Side-chain substitutions in a minibinder against a DivIVA domain-containing protein

The target was a DivIVA domain-containing protein from Entomoplasmataceae, or possibly one domain of it. The site covered two helical stretches in its C-terminal half and the loop between them. Nobody measured binding here, and every structure and outcome below is a computed prediction.

Target sequence: MANKITPQEITKKIFGTELSGYKIESVNNFLDKVSIDLEYYINQINDLEKSINKLNDLNKKYADDISMYQKAINKLHEENKQITKEKLSDFNVIKSIEEIRETLREIKEKI

Starting binder, 65 residues: SNEEKEELKEEIEEVIEVIEEVIDAIEKKIKESDPNSPEVKKLLIKLIRLLFKLIAILKKLIKAL

The binder had two helices. On the first, I12, I16, I19, I23, I26 and I30 lay along a hydrophobic strip running from target I111 back to V93, while E20 formed a salt bridge with target K108, and D24 and E27 with target R101. The second helix and its tail, from L44 to L65, followed the target from I83 back to Y62. Each mutant was made from, and compared with, the best design so far, called the reference.

Scoring I26->W suggested much poorer binding. Binder I26 had rested against target I97, and with tryptophan there the binder could not be placed reliably. The indole was probably too large for a space that suited isoleucine.

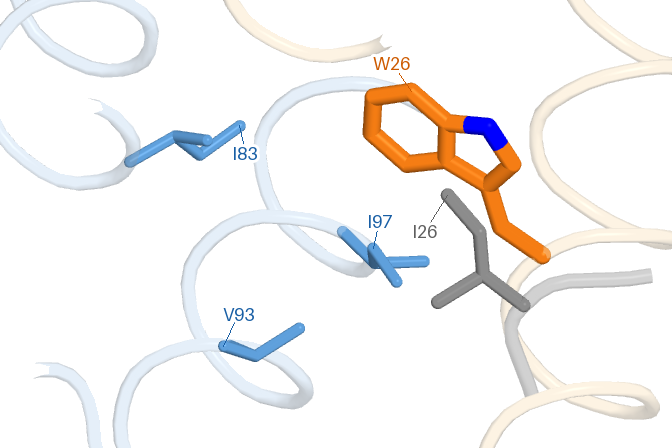
I26->W overlaid on the reference pose near target I83, V93 and I97, with the old side chain gray, the new one orange and target residues blue. Dashes in these pictures mark polar contacts in a single prediction; the discussion ignores those that don't recur across predictions.

L44->F was marked as probably a worse binder. On the second helix, leucine had touched target I83. Phenylalanine kept that contact and reached target V93, but binder I26 lost target I97. The ring may have gained its extra contact by disturbing the packing nearby.

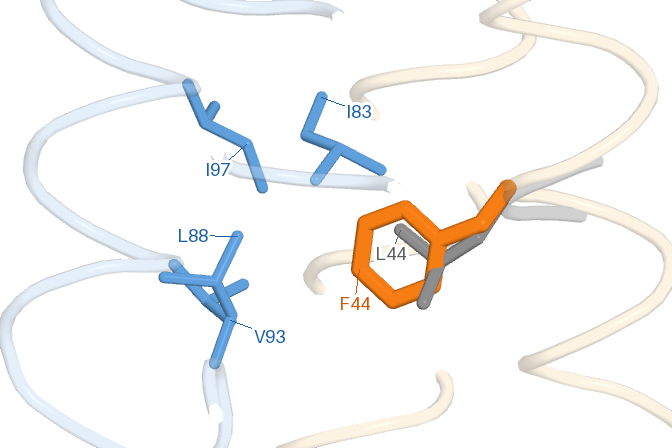
L44->F beside target I83, L88, V93 and I97.

The predicted consequence of L51->H was weakened binding. Binder L51, midway along the second helix, had sat against target N80 and I100. Histidine retained both, added target L76 and hydrogen-bonded to target E79. Elsewhere, binder N36 and L47 picked up target L88 and I83, while binder K59 lost target I73. These contacts do not explain the decline, though a partly buried imidazole may have been a poor fit.

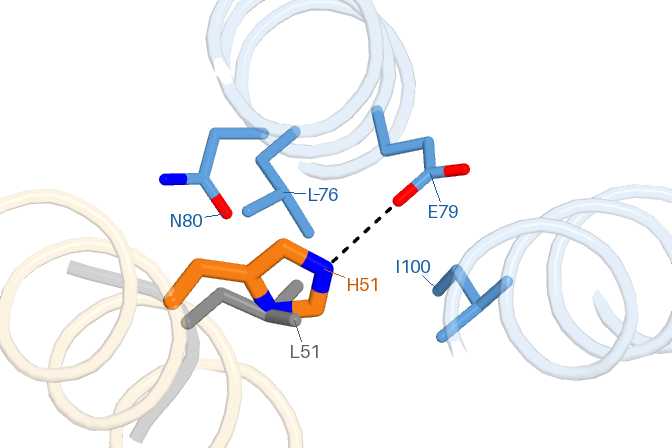
L51->H among target L76, E79, N80 and I100.

In our computational screen, L44->F + K59->I + L65->V was predicted to weaken binding greatly. Binder F44 traded target I83 for L88 and V93, I59 only grazed target I73 where lysine had packed, and the shorter V65 no longer reached target Y69. Binder I26 and E27 also lost target I97, and binder L58 lost target Y69. L44->F had been unfavorable alone, but the other two substitutions could not be judged separately.

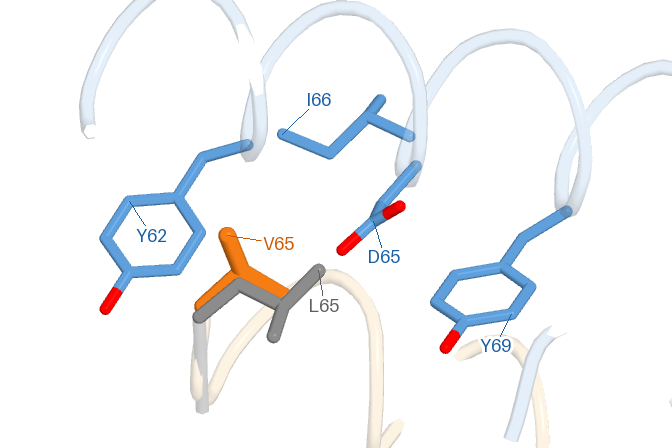
L65->V with target Y62, D65, I66 and Y69.

Scoring K9->Y + I26->V + P35->N pointed to far poorer binding. The original residues had met target I111, I97 and D90, respectively, and the mutant had no dependable pose. Valine may have left a gap, or losing proline may have loosened the binder's loop, but no single cause was isolated.

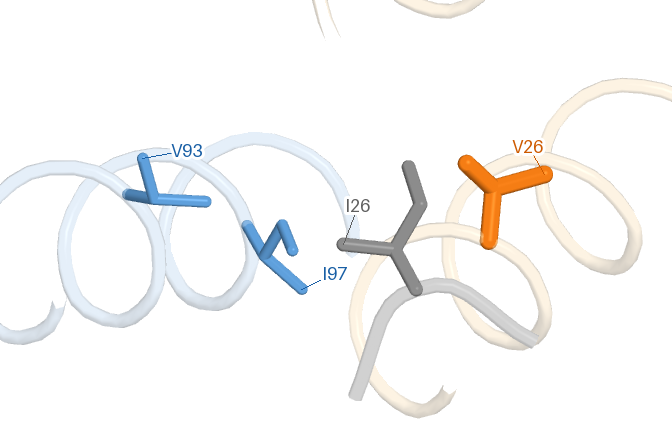
I26->V superimposed on the reference pose, with target V93 and I97.

L61->F came out as a probable loss in predicted binding. Near the end of the second helix, both leucine and phenylalanine contacted target Y69, but in the mutant binder L58 no longer did. Pairing two aromatic rings apparently did not make up for the neighbor's lost packing.

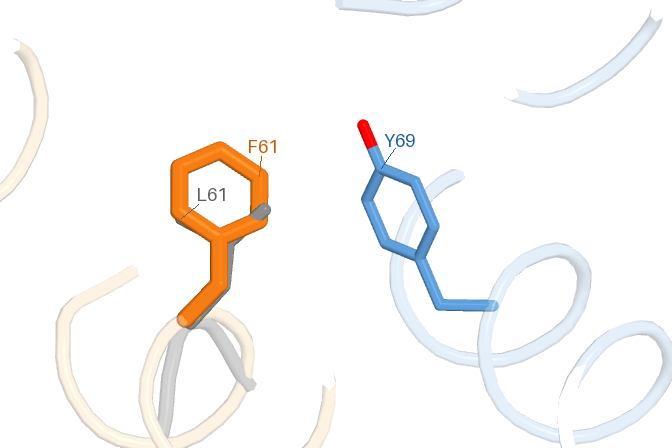
L61->F next to target Y69.

The modelled consequence of E13->Q + E20->M + L54->E was severely weakened binding. Binder E13 had touched target I111, E20 had paired with target K108, and L54 had leaned on target L76. No trustworthy complex emerged. Methionine cannot form a salt bridge, and glutamate would bring charge to a hydrophobic patch, so either could have contributed.

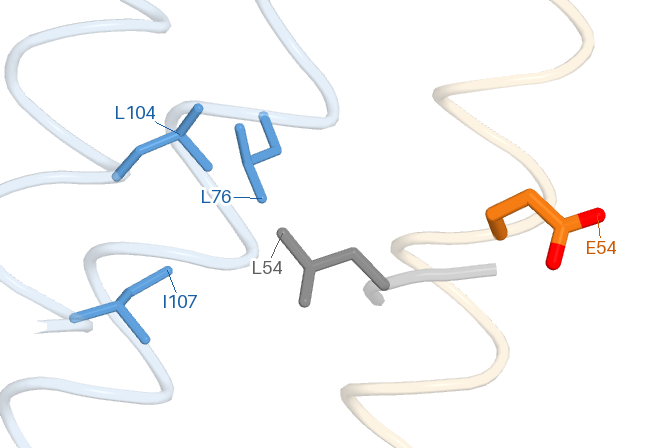
L54->E laid over the reference pose, with target L76, L104 and I107.

Our screen predicted much weaker binding for E27->D + L47->A + K59->I. Binder E27 had contacted target I97 and bridged to R101, L47 had brushed target I83 and I100, and K59 had lain on target I73. The mutant's placement was uncertain. Shortening the acid and trimming the leucine plausibly cost both reach and packing.

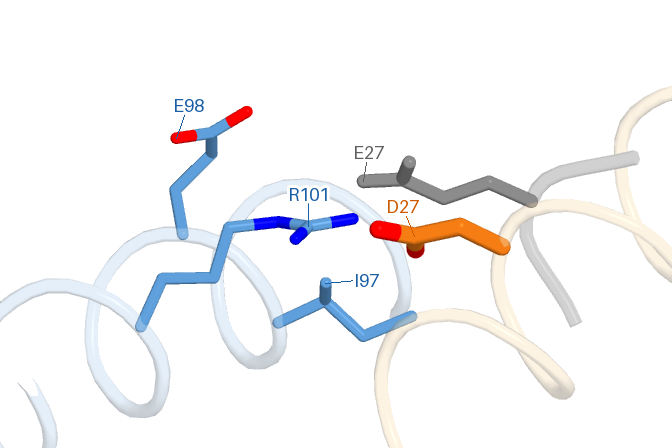
E27->D overlaid on the reference pose, with target I97, E98 and R101.

Scoring E20->D + D24->P + I62->S suggested a large loss of binding. The two binder acids had paired with target K108 and R101, and binder I62 had covered target I66 and Y69. With no reliable pose, the cause remained open: proline tends to break a helix, aspartate has less reach than glutamate, and serine offers little hydrophobic surface.

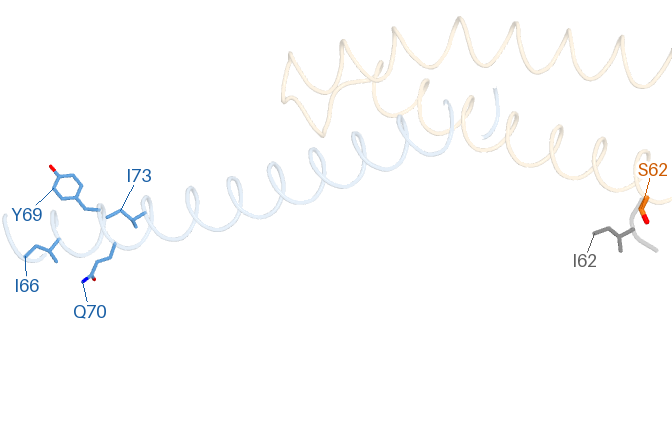
I62->S near target I66, Y69, Q70 and I73.

K9->L + L51->I + F52->A was rated as probably a neutral change. Binder L9 still met target I111, I51 kept target N80 and I100 while adding L76, and A52 skimmed target N80 where phenylalanine had skimmed both H77 and N80. These positions seemed tolerant, although opposing effects could have cancelled. The starting design remained the reference.

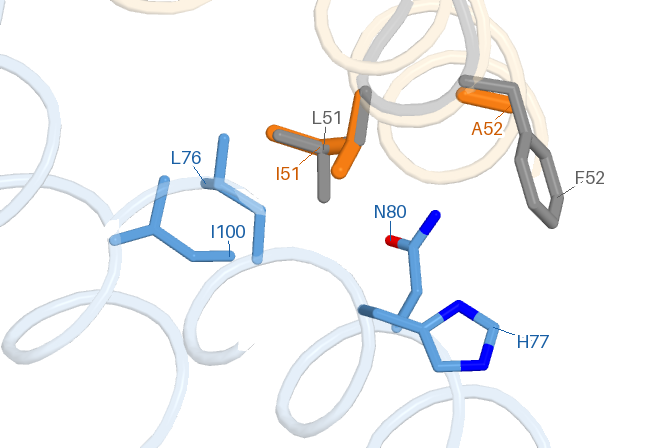
L51->I + F52->A with target L76, H77, N80 and I100.

The expected consequence of I62->H was sharply weakened binding. Isoleucine had packed against target I66 and Y69, and the histidine mutant could not be positioned with confidence. This lone substitution suggested that the patch prefers an aliphatic partner to a polar ring.

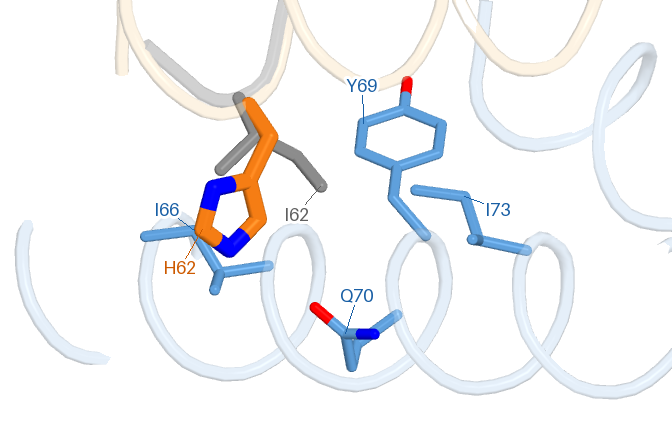
I62->H beside target I66, Y69, Q70 and I73.

In the screen, I30->N was predicted to weaken binding drastically. Binder I30, late in the first helix, had sat on target V93, and the mutant gave no convincing pose. An amide facing valine would probably shed water without finding a hydrogen-bond partner.

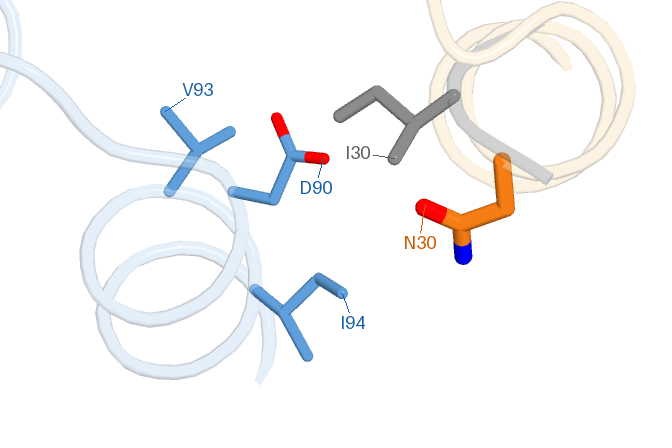
I30->N superimposed on the reference pose, with target D90, V93 and I94.

Scoring I55->F suggested poorer binding. Phenylalanine met the same target residues as isoleucine, I73, L76 and H77, yet along the same helix binder I48, L54 and K59 lost target I83, L76 and I73, respectively. The larger ring probably propped the helices apart.

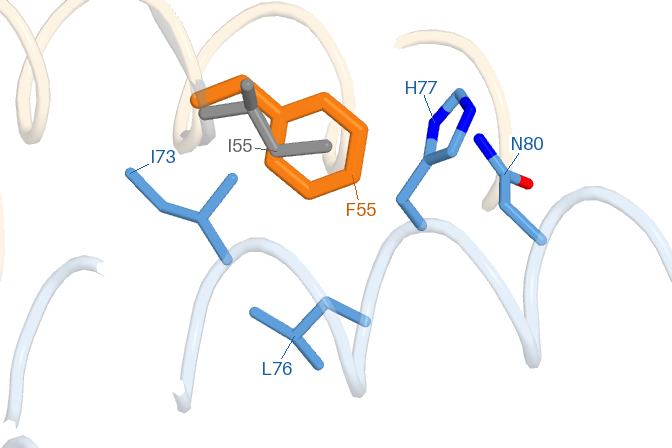
I55->F among target I73, L76, H77 and N80.

K9->M + E13->F + I62->V was flagged as a likely worse binder. Binder M9 and F13 kept target I111, F13 added target K108, and V62 still touched target I66 and Y69. The contacts gave no clear reason for the decline.

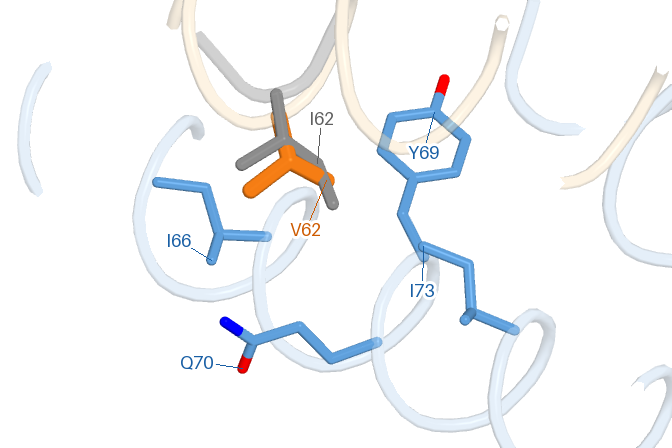
I62->V with target I66, Y69, Q70 and I73.

The predicted consequence of I23->L + K41->R + L65->M was strengthened binding. Binder L23 kept target I97, I100 and R101, and position 41 had no lasting target contact before or after. Binder M65 held target Y62, I66 and Y69 and added D65, while binder L47 settled onto target I83. A reshaped hydrophobe at 23 or a longer, flexible one at 65 may have fitted better, but neither was tested alone. All three were carried forward in the new reference.

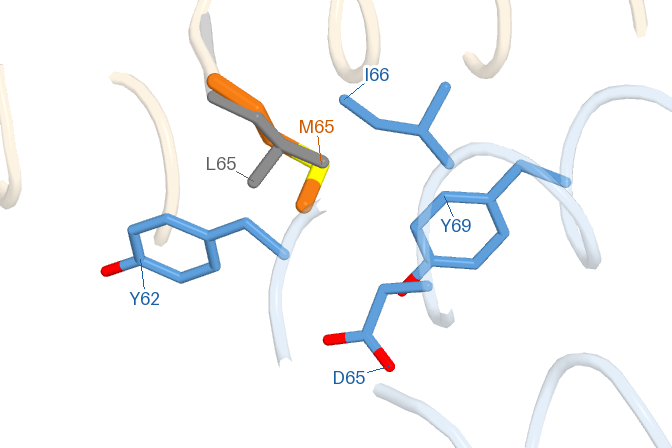
L65->M beside target Y62, D65, I66 and Y69.

In our computational screen, L51->N was predicted to strengthen binding over that reference. Leucine had packed against target N80 and I100, whereas asparagine gave up I100 and hydrogen-bonded to N80. Binder L47 now covered target I100, and binder I48 gained a backbone hydrogen bond with target N80. A small amide probably matched N80 better than leucine, isoleucine or the bulkier histidine, which had bonded to target E79 instead. The substitution was kept.

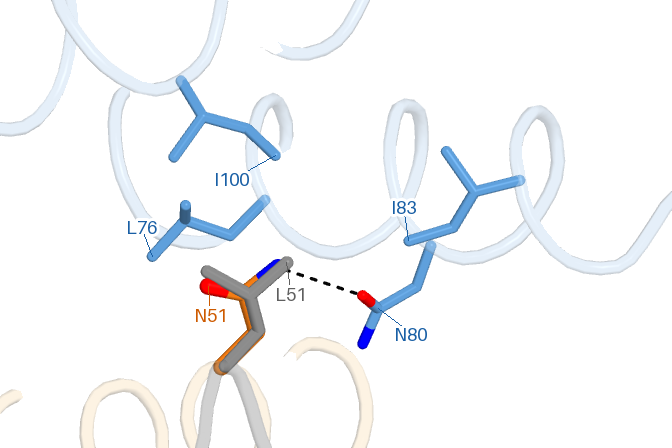
L51->N among target L76, N80, I83 and I100.

The best design overall was I23->L + K41->R + L51->N + L65->M, predicted to bind far better than the start and with a confidently modelled interface.

Final sequence: SNEEKEELKEEIEEVIEVIEEVLDAIEKKIKESDPNSPEVRKLLIKLIRLNFKLIAILKKLIKAM

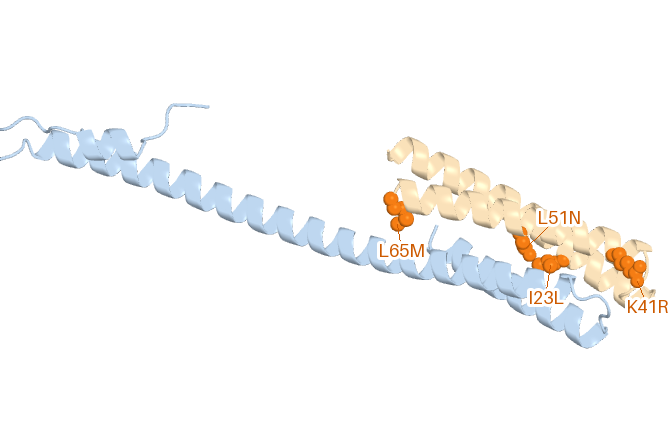
The final complex, with the target pale blue, the binder pale orange and side chains that differ from the start as orange spheres.

Overall, the predictions favored aliphatic side chains along both binder helices. On the first, I16, I19, L23, I26 and I30 covered the target strip from V93 to I107, with acids at 20, 24 and 27 facing target K108 and R101, although those acids were only changed in combinations. On the second, L44, L47, I48, L54, I55, L58, L61 and I62 covered target I66 to I83, followed by M65 against target Y62, I66 and Y69. The favored polar exception was asparagine at binder 51, opposite target N80. The predictions argued against aromatic bulk at binder 26, 44, 55 and 61, against polar residues at 30 and 62, and against any new contact that came at the cost of a neighbor's packing.